The target is an ester cyclase from Cyanobacteriota.

Target sequence: MNPEDSKSILARLFDEVLTQDNQDLIDELYDESYEFIVPKLAGMTTNVVQGRENFKKRVTAFRNSFPDVVYSIDSFVSNGEIVATSFTFSGTHTNEFAGFPASNRRVDVTGIHFAQLQNGKIVKTWAGFTNIAEVLAA

Starting minibinder: SRRARRELRELRRILKLLEKALKDYEKTVELYAKRLKKKKGDDDDEENDLLKDDRRNYRKDFDDLRDELLDGMEEIERD

Here is the predicted structure of the unmutated complex.
């Protein structure tokens, strides 16, 4: 896939899926066997969210924690197979997140996201936040 | 080329943020471990060991992704 097409897929992910909560697009943008590789927190038994349907549940859970979340892409780089993205999300931490109680604070969290693409679809992603610990420690 | 240099500068910025993300993840693991110790007591050592393994695997995944991305960008520049 050319790098510009892969970047367009990631832009739709952050804007349409994550910010606008258009979860129907997950079926369009993601492969059926999609895996989300996550850091283990809150007593998780696995570091893998397997499949698009489980990913939709994860997206819903995150939005329950930050119901007014907005994502913006700060920068992204692609070789056509992997897209590396730096992003910022802004929102209010109004419910439990990852086993930690709500801080009820407005937050701006920067993160990184890597996506692996095959046949024009997202097959695997990794993500991390650069400053979520201070939100959780509140 | 000028485009390739710009892409490499952006990648370097993302990789600096990746290092920050790995440090932040270590802090979240420590916070979680403290909550487990308050809640469960003596059995938290075993769960902490599993989180150590997860941290190493998580770091390795990002290192592999960095290397693959750099290789692909070098191939694009060569053309």
């Amino acid at each position: 896939m050319n790098p510009e097409d892969s970047k367009s897929i990631l832009a739709r992910l952050f804007d349409e899926v994550l910010t606008q909560d258009n979860q129907d697009l997950i079926d369009e943008l993601y492969d059926e066997s999609y895996e989300f590789i996550v850091p283990k927190l809150a007593g998780m038994t696995t570091n893998v969210v397997q499949g698009r349907e489980n990913f939709k549940k994860r997206v819903t859970a995150f939005r329950n924690s930050f119901p007014d979340v907005v994502y913006s892409i700060d920068s992204f780089v692609s070789n056509g197979e992997i897209v590396a993205t730096s992003f910022t999300f802004s929102g209010t931490h109004t419910n439990e997140f990852a086993g930690f109680p709500a801080s009820n604070r407005r937050v701006d969290v920067t993160g990184i996201h890597f996506a692996q693409l095959q046949n024009g679809k997202i097959v695997k992603t990794w993500a991390g936040f650069t400053n979520i610990a201070e939100v959780l420690a509140a | 080329s000028r485009r390739a240099r710009r892409e490499l500068r952006e990648l370097r910025r993302i990789l600096k943020l990746l290092e920050k993300a790995l440090k932040d993840y270590e802090k979240t693991v420590e916070l979680y471990a403290k909550r487990l110790k308050k809640k469960k007591g003596d059995d938290d050592d075993e769960e902490n060991d599993l989180l150590k393994d997860d941290r190493r695997n998580y770091r390795k995944d990002f290192d592999d992704l960095r290397d693959e991305l750099l290789d692909g960008m070098e191939e694009i520049e060569r053309d």

All structures and binding outcomes here are predictions from modelling, not measurements.

The first mutant carries R35Q, D49K and D54I. Binder R35, in helix 1, rests on target F100. In helix 2, D49 has no steady contact and D54 hydrogen bonds to the backbone of target K40. The modelled interface is essentially unchanged, so the starting design stays. Q35 keeps F100 and bonds to the target's G99 backbone, while K49 and I54 make no lasting contact, so gains and losses may cancel.

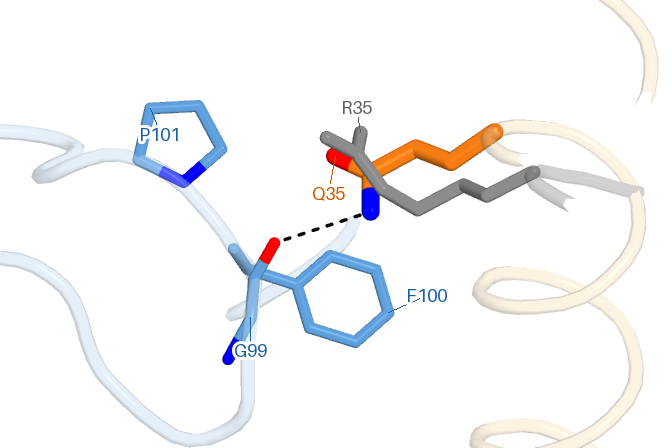
R35Q beside target G99, F100 and P101, with the old side chain gray, the new one orange and the target blue. In every panel, a dashed line is a polar contact in that particular model; the discussion ignores those that don't recur across predictions.

The next mutant combines E10Q, D54I and G72L. Binder E10, in helix 1, only grazes the target's S75–V77 strand, D54 holds target K40, and G72, in helix 2, brushes target N79. The predicted effect is positive, and this becomes the best design so far. Q10 settles on target S75 and V77, L72 lies against N79, and I54 just skims K40. Removing a charge beside a valine and filling the space left by glycine may both help, though neither is tested alone.

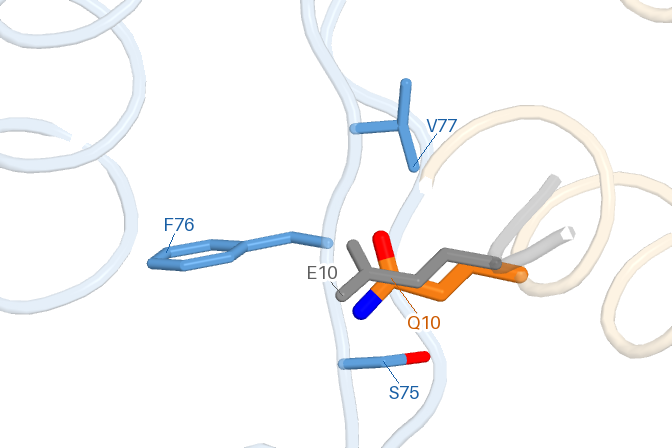
E10Q with target S75, F76 and V77.

E7R, D61A and E68W come next. Binder E7, in helix 1, lies on target V77, while in helix 2 D61 hydrogen bonds to target N47 and E68 touches target F114. The modelled interface deteriorates, and the changes are dropped. R7 bonds to the target's S78 backbone, A61 meets I37, and W68 covers I82 and F114. However, binder I14 and L17 lose target T85 and T110, so the new contacts may come at the expense of helix 1's fit.

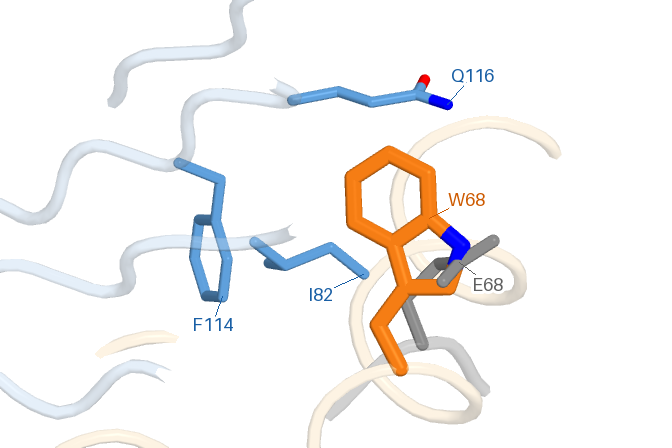
E68W with target I82, F114 and Q116.

Another mutant makes Y25V, D61E and L69K. Binder Y25, in helix 1, sits on target P39 and bonds to the K40 backbone, D61 bonds to target N47, and L69, in helix 2, leans on target F114. The modelled interaction gets much weaker, and the mutant is discarded. No reliable pose emerges, so its contacts are unknown. Removing an aromatic ring and putting a charge beside F114 are both plausible causes.

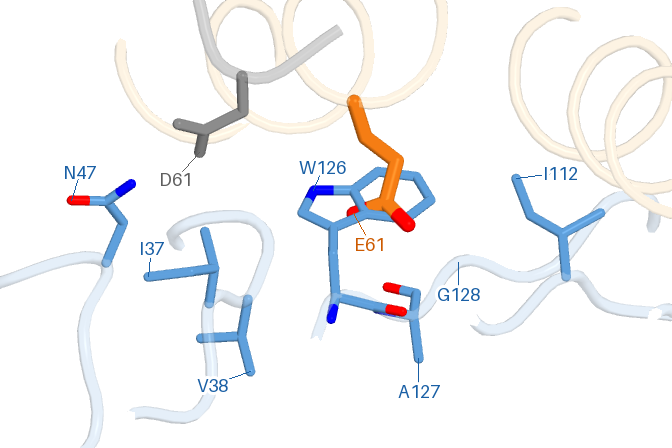
D61E laid onto the earlier design's pose, with target I37, V38, N47, I112 and W126–G128.

L18F, D24Y and Y32I all fall in helix 1. Binder L18 touches target I112 and W126, D24 hydrogen bonds to the backbone of target I132 and A133, and Y32 spans target A42 and F100. The set is predicted to diminish binding sharply and is not kept. F18 trades W126 for F114, I32 retains only F100, and Y24 merely grazes target T130 and E134. Aspartate is well suited to capping the exposed backbone NH groups where a target helix begins, so losing it is a likely contributor.

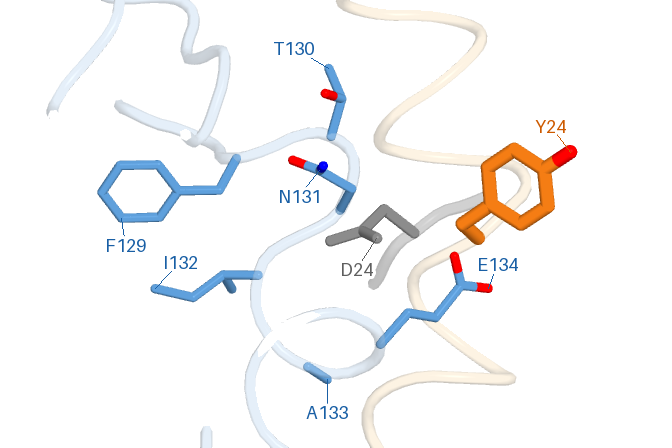
D24Y with target F129 through E134.

L65M changes a single helix 2 residue, which lies on target F114 and W126. The modelled interface improves, making this the best design so far. M65 keeps both aromatic partners and also reaches target I112. Its longer, flexible side chain probably follows this hydrophobic sheet surface better than branched leucine does.

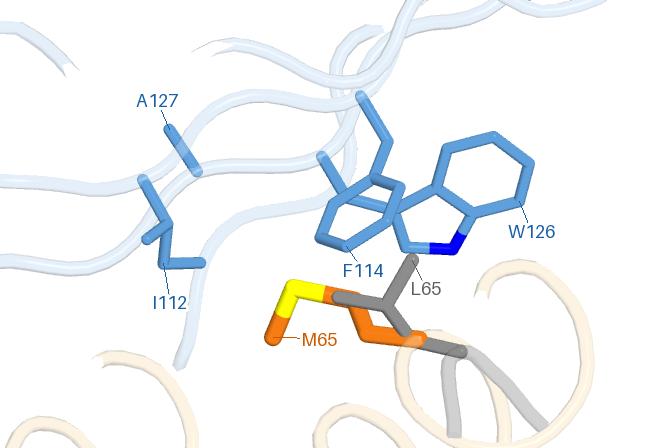
L65M with target I112, F114, W126 and A127.

D64E lengthens the neighbouring binder residue, which only brushes target W126. The predicted effect is neutral, and D64 stays. E64 lies against W126 and hydrogen bonds to it, but such a bond may do little more than replace one with water.

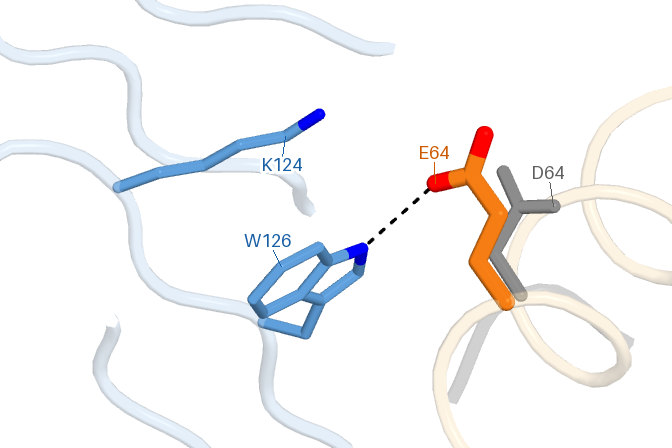
D64E with target K124 and W126.

R3K, L31S and Y32D alter helix 1. Binder R3 forms a salt bridge with target E4, L31 nestles among target F100, A133, L136 and A137, and Y32 covers target A42 and F100. The modelled interaction gets weaker, so none is retained. K3 loses the salt bridge, S31 touches only F100, and D32 stays on F100 while bonding to the A42 backbone. Small polar side chains probably cover this nonpolar patch poorly.

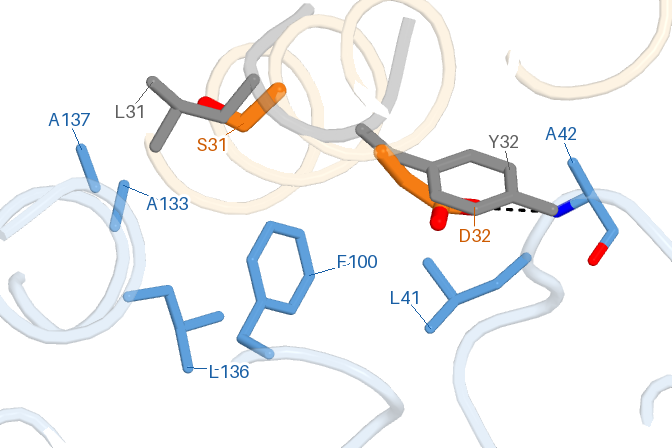
Y32D and L31S with target L41, A42, F100, A133, L136 and A137.

The following mutant has I14S, A21D and L50V. In helix 1, I14 rests on target A84 and T85, and A21 on target G128 and T130. L50, in helix 2, skims the target's K40–M44 loop. The predicted effect is strongly negative, and the mutant is set aside. The binder shifts: S14 bonds to target S86, D21 loses G128, V50 meets L41 and A42, and E7 and Q10 leave target V77. Polar groups on the close-fitting face of helix 1 likely unseat it.

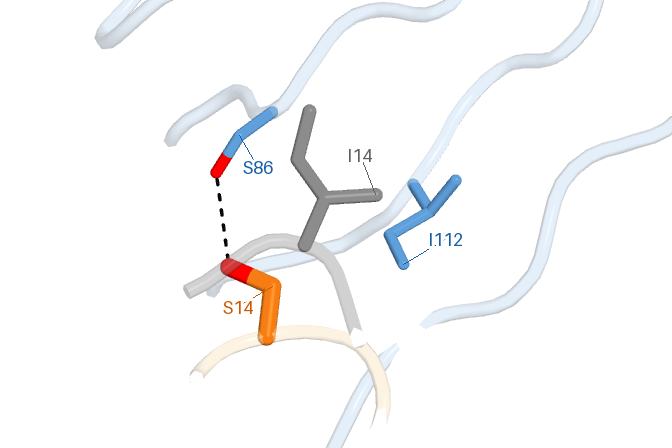
I14S with target S86 and I112, the old binder laid onto the new pose.

L22V, Y58Q and D61V are tried together. Neither L22 in helix 1 nor Y58 in helix 2 has a steady contact at this stage, while D61 touches target I37 and bonds to N47. The combination is predicted to boost binding and becomes the best design so far. V22 remains off the target, Q58 lies on target P39 and bonds to the K40 backbone, and V61 contacts I37, V38 and P39. Valine plausibly suits that nonpolar stretch better than an acid. Alanine also reached I37 in an unfavorable mutant, though, and no change here is isolated.

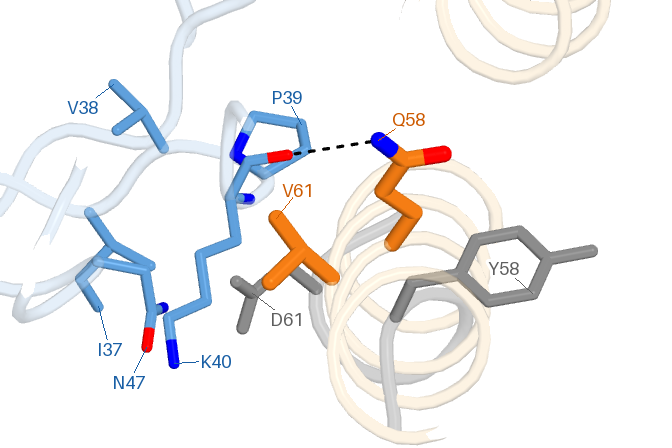
D61V and Y58Q with target I37–K40 and N47.

A21M enlarges a helix 1 residue that now touches only target T130. The modelled interaction is about as strong as before, and alanine stays. M21 adds target G128 and F129, but binder I14, L18 and Y25 lose T85, F114 and G128, respectively. The extra bulk seems to redistribute the packing rather than add to it.

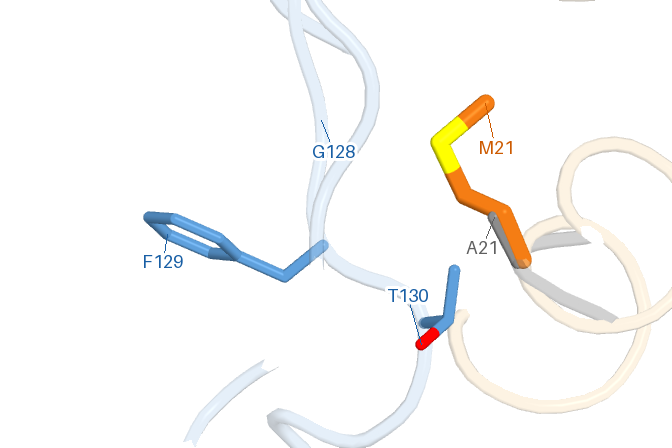
A21M with target G128, F129 and T130.

A21M returns with K40P and D43N. Binder A21 sits on target T130, while the binder's own K40 and D43 lie in its connecting loop without steady contacts. Predicted binding again holds level, and nothing is carried forward. P40 and N43 stay clear of the target. M21 reaches target I112, G128 and F129, but binder L18 loses I112 and F114, suggesting a similar trade.

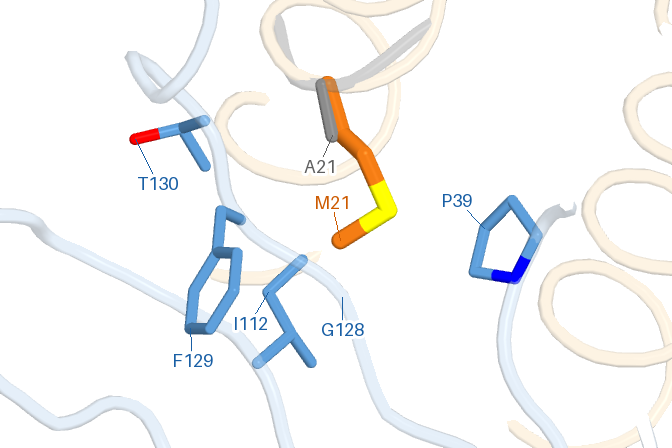
A21M with target P39, I112 and G128–T130.

Next are E7Q, K20Y and Y25H in helix 1. Binder E7 touches target V77 and K20 touches target T130. Y25 sits among target P39, L41, G128, F129 and I132, bonding to the F129 backbone. The modelled interface neither improves nor deteriorates, so the earlier residues remain. Q7 keeps V77, Y20 only grazes T130, and H25 preserves P39 and the F129 bond. A smaller ring that can hydrogen bond appears sufficient at 25.

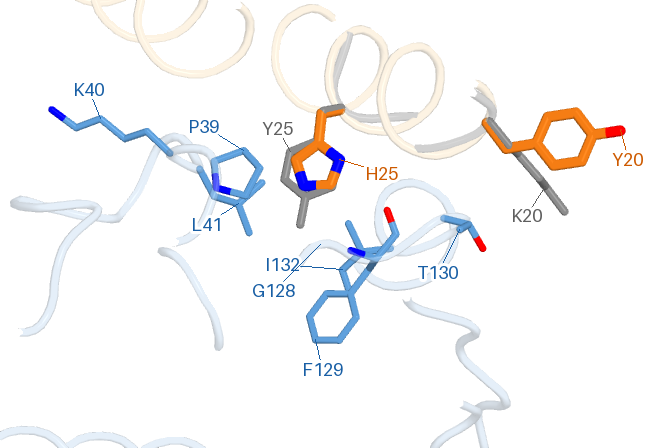
Y25H and K20Y with target P39–L41, G128–T130 and I132.

I14V, N57F and F62P involve both helices. Binder I14 contacts target A84, T85 and F114. In helix 2, N57 bonds to target N47 and the K40 backbone, and F62 lies on target P39. The modelled interface deteriorates markedly, and the mutant is dropped. V14 only brushes target S86 and I112, F57 has no steady partner, and P62 touches W126. Thinner packing, lost hydrogen bonds and a proline that could distort helix 2 may all contribute.

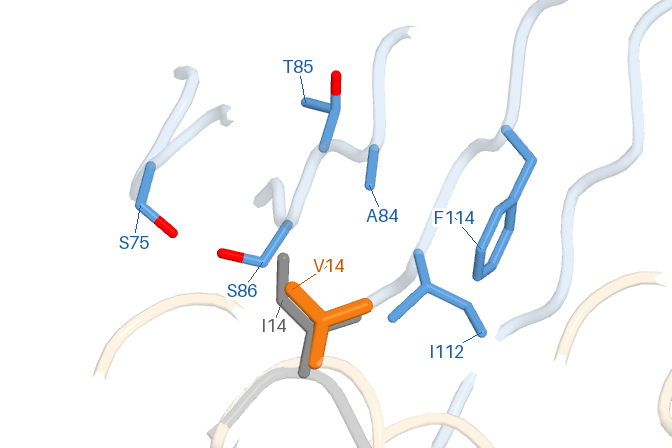
I14V with target S75, A84–S86, I112 and F114.

K20L, N57T and E75S follow. Binder K20 rests on target T130, N57 bonds to target K40 and N47, and E75, late in helix 2, bonds to target N79. The predicted effect is negligible, leaving the best design so far in place. L20 and S75 keep the same contacts. T57 still touches K40 and N47 without the hydrogen bonds, suggesting that those bonds are dispensable.

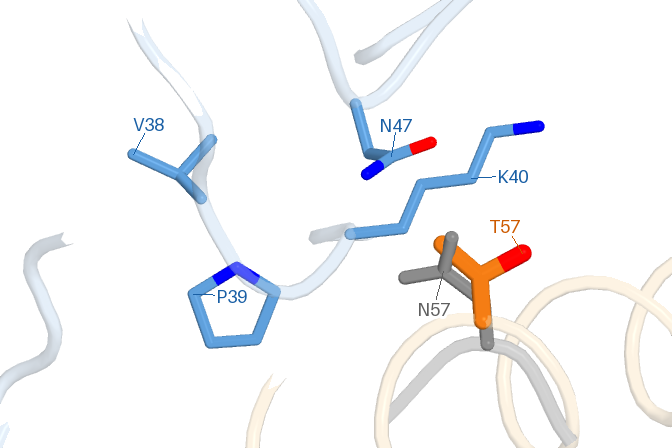
N57T with target V38–K40 and N47.

D53E, N57S and Q58Y cluster in helix 2. Binder D53 forms a salt bridge with target K40, N57 bonds to its backbone and to N47, and Q58 bonds to the same backbone while touching target P39. Predicted binding stays much the same, and the changes are not adopted. E53 keeps the salt bridge, S57 the backbone bond and Y58 the P39 contact. That tyrosine is tolerated again hints that Y58Q was not the main source of the earlier gain.

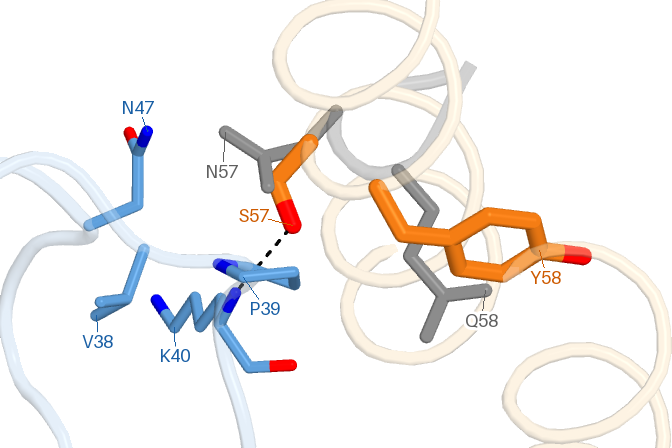
N57S and Q58Y with target V38–K40 and N47.

The best design overall carries E10Q, L22V, D54I, Y58Q, D61V, L65M and G72L. Its modelled interface is confident and greatly improved over the start.

Final sequence: SRRARRELRQLRRILKLLEKAVKDYEKTVELYAKRLKKKKGDDDDEENDLLKDIRRNQRKVFDDMRDELLDLMEEIERD

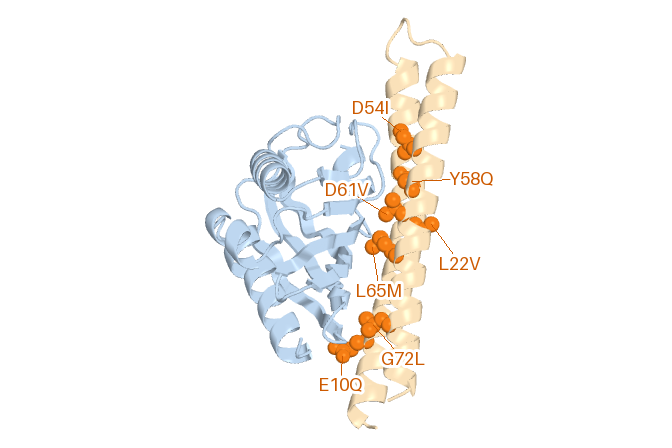
The final complex, with the target pale blue, the binder pale orange and side chains that differ from the start as orange spheres.

The predictions favor hydrophobic coverage of the target's sheet around A84, I112, F114 and W126, supplied by binder I14, L17, L18, M65 and L69. Methionine at 65 is the only gain traced to a single change. They also favor aspartate at binder 24 for the backbone of target N131–A133, a hydrogen-bonding ring at 25, and large nonpolar surfaces at 31 and 32 against target F100 and its neighbours. Valine at 61, facing target I37–P39, and Q10 and L72, facing target V77 and N79, belong to favorable combinations. Binder 21 accepts alanine or methionine, 57 accepts small polar residues, and 7, 20, 64 and 75 allow some variation.

Judging from mutants with several changes, the predictions disfavor shrinking binder 14, 25 or 31, replacing D24 with a bulky ring, putting charge at 21, 32 or 69, and placing proline within helix 2.